# Edits to a nanobody against a Clostridium perfringens ArsR family regulator

The target was an ArsR family transcriptional regulator from Clostridium perfringens.

Target sequence: MPKVICCESKDNILEIAIKDKYLSLKSLGLLFKLVNNENSITNRRKLKLETLDGDTSLASAFKELQKLGYLKVERNVIEQKGKIESFYKLGIFEI

Starting nanobody, numbered sequentially: DVQLQASGGGSVQAGGSLRLSCVASQNLDDFARLGWYRQVPGSQRERVALIFEDVTLYAGSVEGRFTISRDNAKNSIYLQMNNLKPEDSAVYYCRARGLDAYWGQGTQVTVSS

The predicted pose of the binder on its target:
């Protein structure tokens, strides 16, 4: 399950995102939920329990956040432990 | 389509100042993020400064020395660079992003010891 990491100040992320005319309200809501879960472990299944949005709406919001440079989904293989680390990285990324 | 024209680079001694300009072919309100980036040969472009409406972000290495600004009437963004250091030498690029991203051509900044 991915861990949420903020690569930018939470205030800066949200202040920019709330003014971004290309970001839908559902995606802004998802971003707000993710930013307030920094250092927590979550996934789409857990987030679905926290919203009335359906699977398609939630998936669309994740794609939009990635397209607009607010979210990166990363997987790192840790060969020493035989494990995969996953991250939801939040920030102001160049796409 | 969208075009960005960057200018204002040059050579300056350490401690000096330069002002970079970037003129967009359309209204700046058509974009979400406006910024300046720089690149040293052999490295990736790095973000130097970003402006979105009244919110500004700076790289830690330039904070307090560089100021990004915009002039909507002139469709222009600026980078005022003060107290320049040799490590600021790079090609500087402006970038405008709405749904898609657009880059200006580079302008060279060279800072001598």
């Amino acid at each position: 399950m991915p861990k949420v990491i903020c690569c930018e100040s939470k205030d800066n992320i949200l202040e920019i995102a709330i003014k971004d005319k290309y970001l839908s309200l559902k995606s802004l809501g998802l971003l707000f939920k993710l930013v307030n879960n920094e250092n927590s472990i979550t996934n789409r299944r857990k987030l679905k329990l926290e919203t009335l949005d359906g699977d398609t709406s939630l998936a669309s919001a994740f794609k939009e956040l990635q397209k607009l440079g607010y979210l990166k989904v990363e997987r790192n293989v840790i060969e020493q432990k035989g494990k995969i680390e996953s991250f939801y990285k939040l920030g102001i990324f160049e796409i | 389509d969208v075009q960005l024209q960057a200018s204002g680079g040059g050579s300056v001694q350490a401690g000096g100042s330069l002002r970079l300009s970037c003129v967009a072919s359309q209204n700046l309100d058509d974009f979400a993020r406006l910024g300046w980036y720089r690149q040293v040969p052999g490295s990736q472009r790095e973000r130097v400064a970003l402006i979105f409406e009244d919110v500004t972000l700076y790289a830690g290495s330039v904070e307090g020395r560089f100021t990004i600004s915009r002039d909507n009437a002139k469709n222009s963004i600026y980078l005022q660079m003060n107290n320049l250091k040799p490590e600021d030498s790079a090609v500087y690029y402006c970038r405008a992003r709405g749904l898609d991203a657009y880059w200006g051509q580079g302008t060279q900044v060279t800072v001598s010891s």

All structures and changes in binding were computed, and none was checked by measurement.

## CDR2 and the neighbouring loops

The first variant put tryptophan in place of the binder's Leu57 (CDR2) and glutamate in place of Arg97 (CDR3). Leu57 had rested against target Asn12, Ile16 and Ile92, while Arg97 grazed target Asp20 and Leu68. The variant came out behind the starting design in the prediction. It had no reliable pose, so crowding by tryptophan and repulsion between glutamate and Asp20 remained only possibilities.

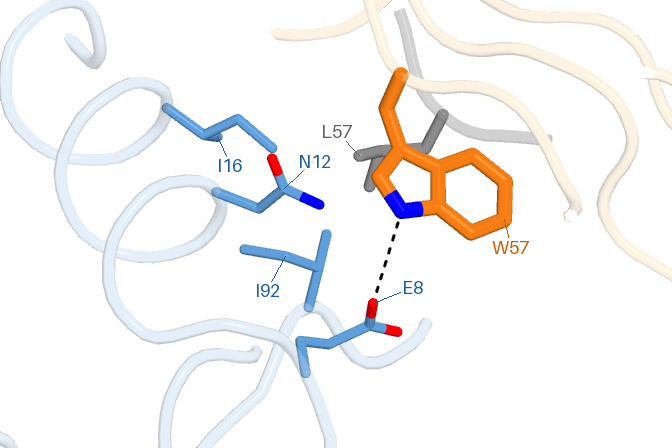
Tryptophan in place of Leu57 near target Asn12, Ile16 and Ile92, with the old side chain gray, the new one orange and target residues blue. Throughout, dashed lines are the polar contacts of just the one model drawn; only those that persist from model to model count as bonds in the text.

The next variant had histidine in place of Arg33 (CDR1) and arginine in place of Leu50 (CDR2). Arg33 had hydrogen-bonded to the target backbone at Leu68 and Phe93, and Leu50 lightly touched target Ile16 and Ile92. The pair underperformed in silico. The binder could not be placed confidently, perhaps because a charge at position 50 suited the isoleucines poorly.

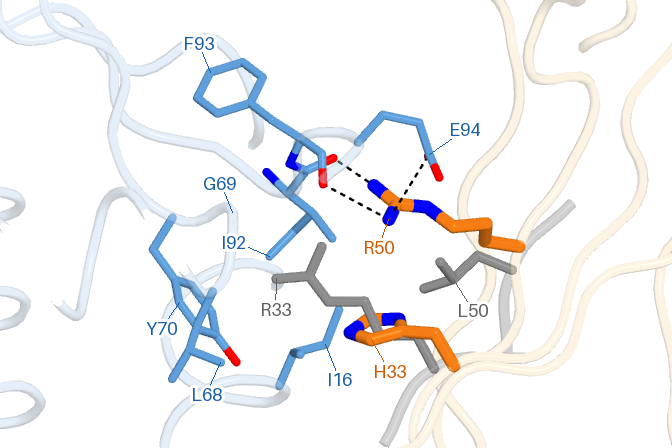
Histidine in place of Arg33 and arginine in place of Leu50, near target Ile16, Leu68, Ile92 and Phe93.

Arginine in place of Phe52 (CDR2) came with serine in place of Ala101 (CDR3). Phe52 had lain against target Ile16, Lys19 and Asp20, whereas Ala101 had no steady partner. The predicted effect was strongly negative. No dependable pose emerged, though arginine may have been repelled by Lys19.

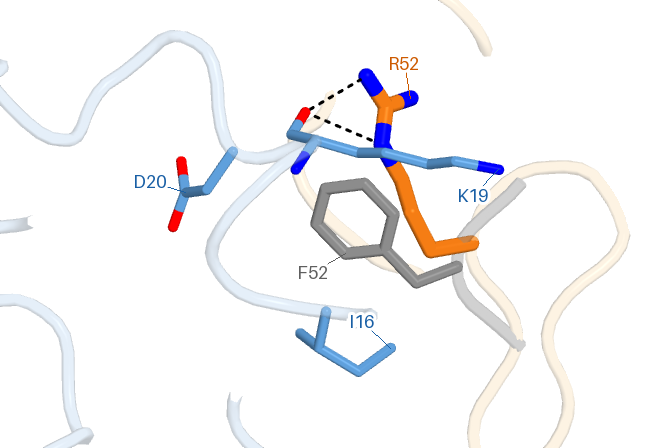
Arginine in place of Phe52, near target Ile16, Lys19 and Asp20.

## CDR1 and CDR3 around target Tyr22

Arginine was tried alone in place of Leu99, a CDR3 residue that leaned on target Tyr22. Predicted binding was essentially unchanged, and the starting design stayed. Arginine kept the contact, probably through its aliphatic stem, while binder Glu53 lost its packing against target Lys19.

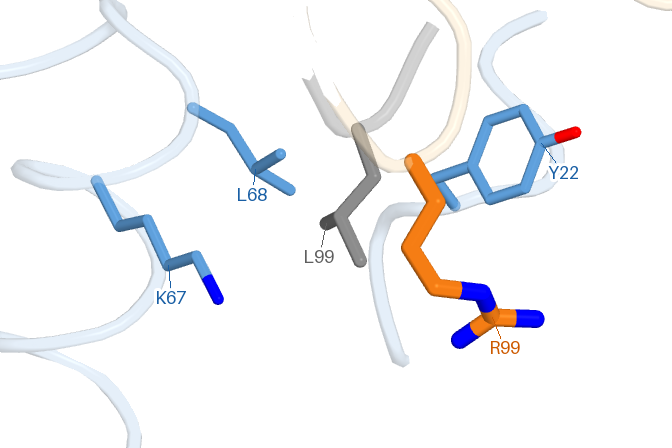
Arginine in place of Leu99, near target Tyr22, Lys67 and Leu68.

In CDR1, threonine was put in place of both Asp29 and Asp30, whose backbones hydrogen-bonded to target Lys21 and Tyr22, respectively. The variant came out about level and was not kept. Thr30 preserved its bond, while Thr29 only brushed Lys21. Contacts made through the backbone plausibly depended little on these side chains.

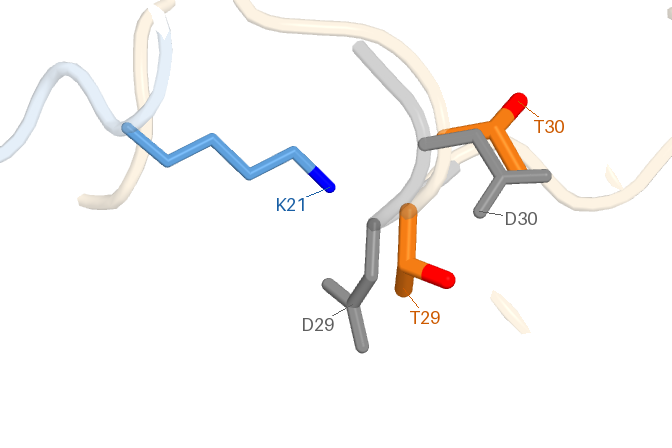
Threonine in place of Asp29 and Asp30, near target Lys21.

Another CDR1 variant combined serine in place of Ala32 with tyrosine in place of Arg33. Ala32 had scarcely reached target Asp20 and Tyr22, and Arg33 bonded to the target backbone at Leu68 and Phe93. This variant was predicted to bind more tightly and became the best design so far. Ser32 hydrogen-bonded to Asp20 and Tyr33 settled against target Ile16 and Ile92, although binder Glu53 ceased to pack against target Lys19. The new hydrogen bond, the covering of nonpolar surface or both could have accounted for the gain.

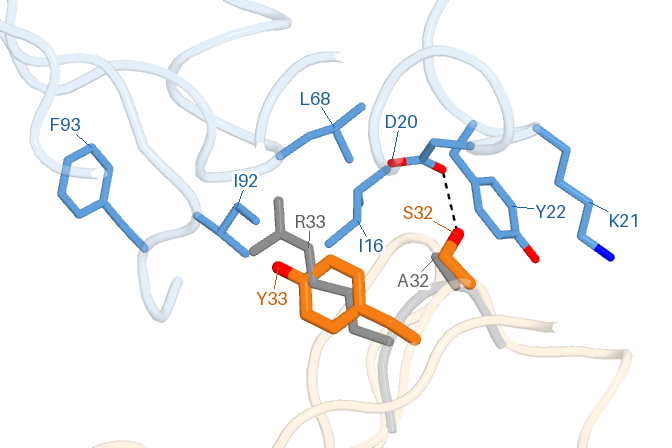
Serine in place of Ala32 and tyrosine in place of Arg33, near target Ile16, Asp20 and Ile92.

On this new background, arginine was again put in place of Leu99, the neighbour of target Tyr22. The predicted effect was neutral, and the edit was left out. The Tyr22 contact persisted. Binder Asp100 gained a salt bridge to target Lys67, possibly offset by binder Asp54 approaching the like charge of target Glu15.

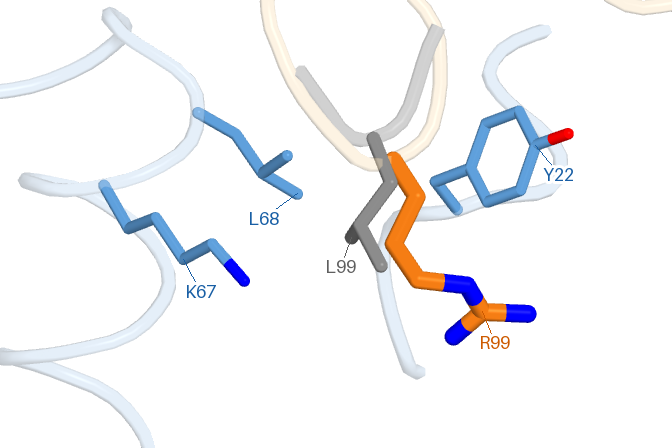
Arginine in place of Leu99, beside target Tyr22, Lys67 and Leu68.

## CDR2 along the target helix, and the edge of CDR3

Asparagine in place of Val55 altered a CDR2 residue that had packed against target Ile16. It outperformed the best design so far in silico and was carried forward. Asn55 hydrogen-bonded to target Glu15, suggesting that an amide suited this charged side of the helix. Nearby, binder Phe52 traded target Asp20 for Glu15, and binder Ser32 packed against Asp20. Target Lys19 regained packing with binder Glu53 but lost its salt bridge to binder Asp54.

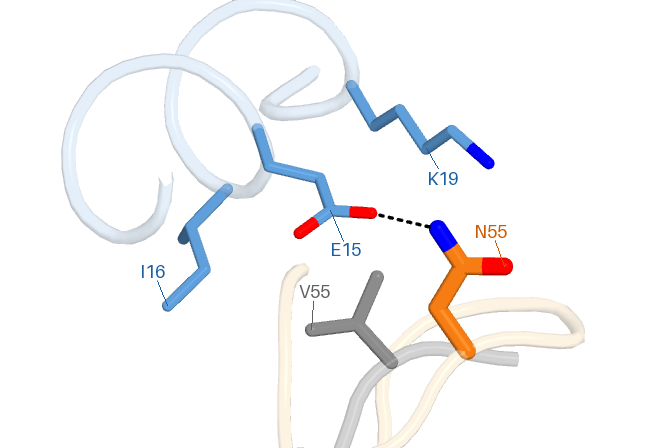
Asparagine in place of Val55, near target Glu15, Ile16 and Lys19.

Glycine in place of Ala101 trimmed a residue that now grazed target Ile95. The prediction hardly moved, so alanine stayed. Glycine touched Ile95 just as lightly, and despite shifts in contacts elsewhere, the methyl group appeared dispensable.

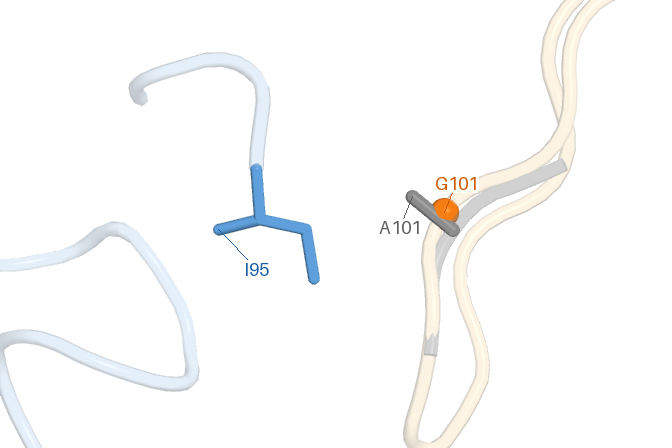
Glycine in place of Ala101, near target Ile95.

Serine in place of Glu53 was paired with phenylalanine in place of Leu57. Glu53 had packed and formed a salt bridge with target Lys19, and Leu57 sat against target Asn12 and Ile16. The variant came out far behind in the prediction and lacked a reliable pose. The missing charge may have mattered, as may the bulkier ring at position 57.

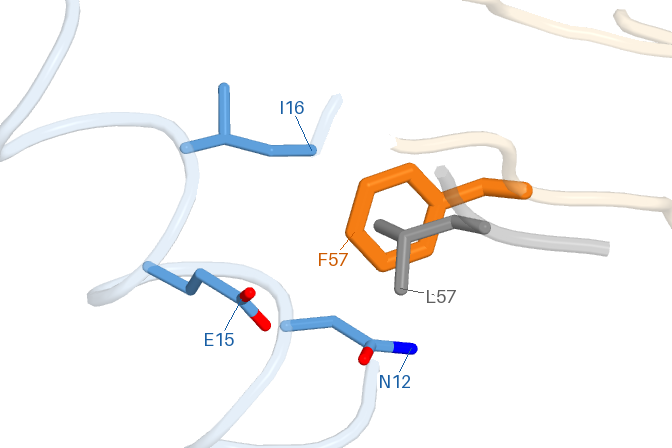
Phenylalanine in place of Leu57, near target Asn12, Glu15 and Ile16.

Asparagine in place of Phe52 was combined with arginine in place of Leu99. Phe52 had covered target Glu15, Ile16 and Lys19, while Leu99 touched target Tyr22 and made a backbone hydrogen bond to target Lys67. The predicted effect was positive, and both edits were kept. Asn52 hydrogen-bonded to the Glu15 backbone, and Arg99 stayed on Tyr22. Binder Tyr37, Leu50 and Asp54 gained contacts with target Glu94, Ile92 and Lys19, respectively, while binder Asn55 lost its hydrogen bond and binder Asp100 its salt bridge. Since Arg99 alone had been neutral, a better fit of the small amide against the helix seemed the likelier cause, though Asn52 was never tested alone.

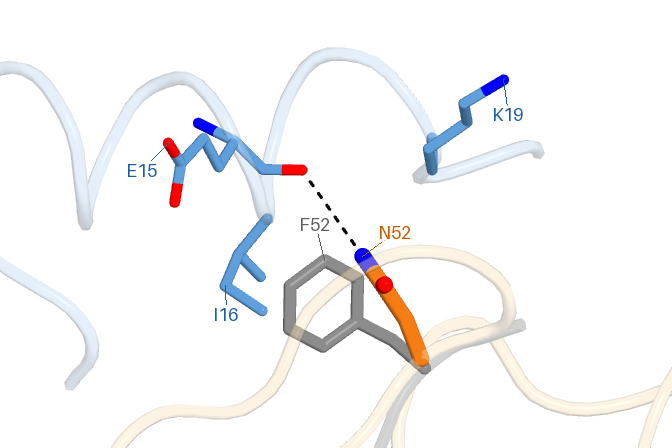
Asparagine in place of Phe52, near target Glu15, Ile16 and Lys19.

## CDR3 and its surroundings

Asparagine in place of Asp29 accompanied arginine in place of Gly98. The Asp29 backbone had bonded to target Lys21, and Gly98 skimmed target Tyr22. This variant was predicted to bind more weakly than the best design so far. Asn29 kept the bond and Arg98 lay against Tyr22, but binder Arg97 no longer packed against target Leu68. Replacing the flexible glycine may have disturbed its neighbour.

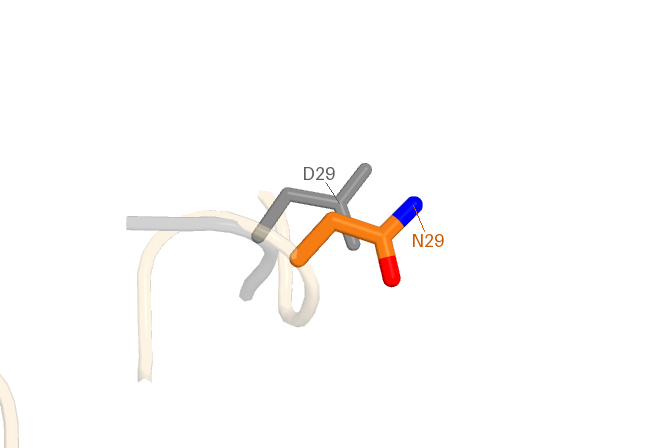
Asparagine in place of Asp29, with no target residue near enough to show.

Lysine in place of Leu50 was tested with glutamine in place of Arg97. Leu50 had rested on target Ile92. Arg97 by now formed a salt bridge with target Asp20, packed against target Leu68 and hydrogen-bonded to its backbone. The variant underperformed by a wide margin in silico. Its pose was uncertain, but a charge beside Ile92 and the loss of the salt bridge were both plausible costs.

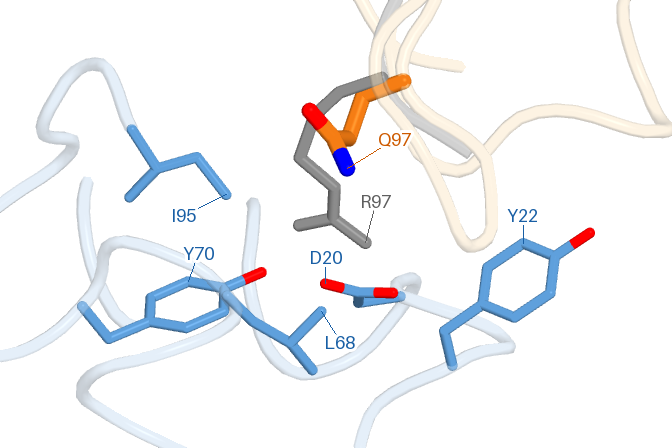
Glutamine in place of Arg97, near target Asp20, Tyr22 and Leu68.

Lysine in place of Thr56 (CDR2) came with glycine in place of Ala101. Neither old residue had a steady target contact in this design. The variant performed about equally in silico and was not adopted. Lys56 found no partner and Gly101 only brushed target Ile95, suggesting that both were peripheral, although binder Leu50 gained contact with target Ile16.

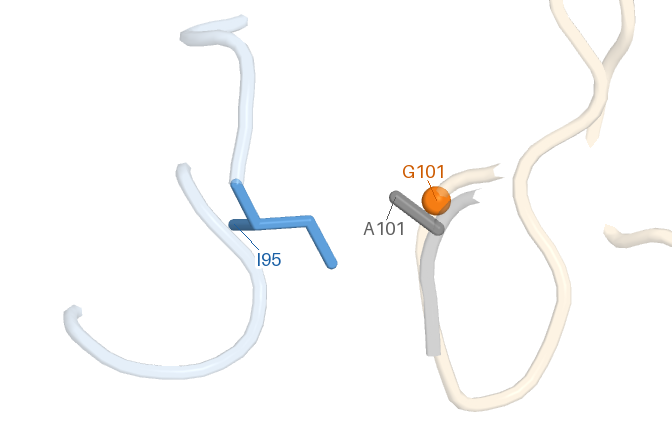
Glycine in place of Ala101, beside target Ile95.

Serine in place of Arg97 and leucine in place of Arg99 changed the residue that engaged target Asp20 and Leu68 and the one that leaned on target Tyr22. The predicted effect was strongly negative. Leu99 still met Tyr22, but Ser97 made no lasting contact. Binder Asp54 also lost its salt bridge to target Lys19, and binder Leu57 its packing against target Ile16. Because leucine and arginine had earlier been interchangeable at position 99, losing Arg97 was the more probable cause.

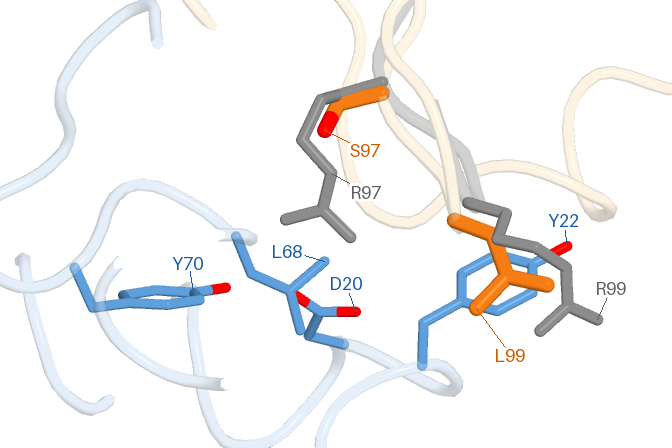
Serine in place of Arg97 and leucine in place of Arg99, near target Asp20, Tyr22 and Leu68.

## CDR1 opposite target Asp20, Ile16 and Ile92

Glutamate was put in place of Ser32, which had packed against and hydrogen-bonded to target Asp20. The variant was predicted to bind much more weakly. No trustworthy pose was found, but a longer, acidic side chain would probably have crowded and repelled Asp20.

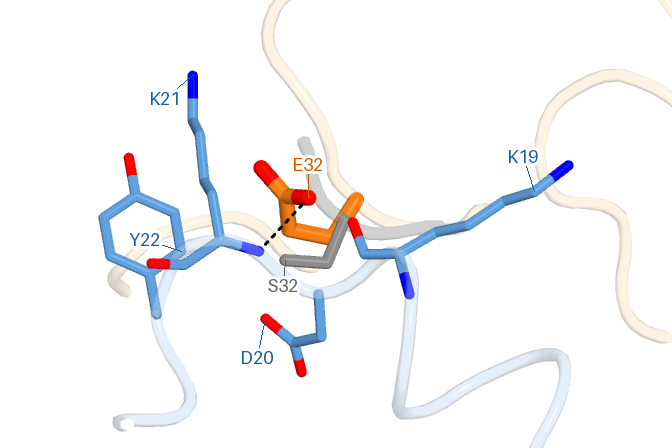
Glutamate in place of Ser32, near target Lys19, Asp20, Lys21 and Tyr22.

Glycine was put in place of Tyr33, which had lain across target Ile16 and Ile92. This variant came out far behind in the prediction. Gly33 had no steady contact, binder Leu50 lost its packing against Ile92, and binder Tyr37 lost its bond to target Glu94. New hydrogen bonds from binder Asn52 and Asn55 to the target backbone apparently could not make up for the missing ring.

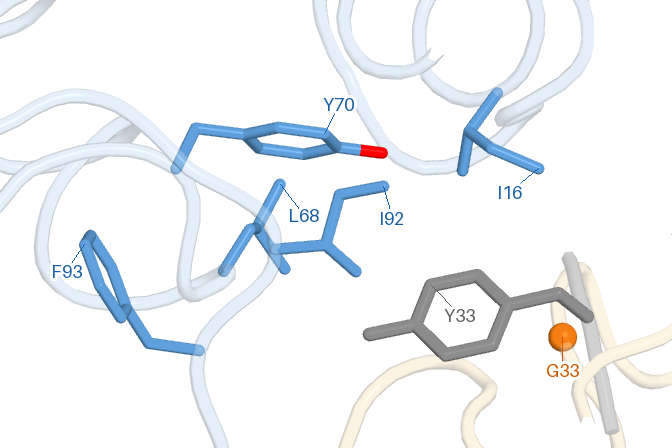
Glycine in place of Tyr33, near target Ile16, Leu68 and Ile92.

## The interface as a whole

The best design overall differed from the start at Ser32, Tyr33, Asn52, Asn55 and Arg99. It came out far ahead of the starting nanobody in the prediction, with moderate confidence in its modelled interface.

Final sequence: DVQLQASGGGSVQAGGSLRLSCVASQNLDDFSYLGWYRQVPGSQRERVALINEDNTLYAGSVEGRFTISRDNAKNSIYLQMNNLKPEDSAVYYCRARGRDAYWGQGTQVTVSS

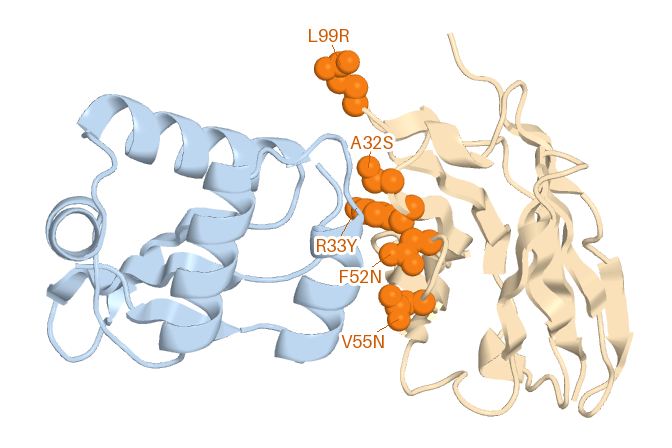
The final complex, with the target pale blue, the binder pale orange and the side chains that differ from the start as orange spheres.

The predictions favored nonpolar cover for target Ile16 and Ile92, supplied by the binder's aromatic Tyr33 together with Leu50 and Leu57. Target Asp20 was best served by a small hydrogen-bond donor at binder position 32 and by arginine at 97, which also reached target Leu68. Along the target helix, the favored binder residues were small amides at 52 and 55 beside Glu15, with Asp54 facing Lys19. The binder's Tyr37, Arg47, Arg95 and Trp103 engaged target Glu8, Ile92 and Glu94 but were never varied, while positions 56, 99 and 101 tolerated the substitutions seen in neutral variants.

The predictions most clearly disfavored an acid at binder position 32 and removal of the ring at 33. Variants with a positive charge at 50 or 52, an aromatic ring at 57, arginine at 98 or a replacement for Arg97 also fell behind, though each carried a second edit that could have shared the blame.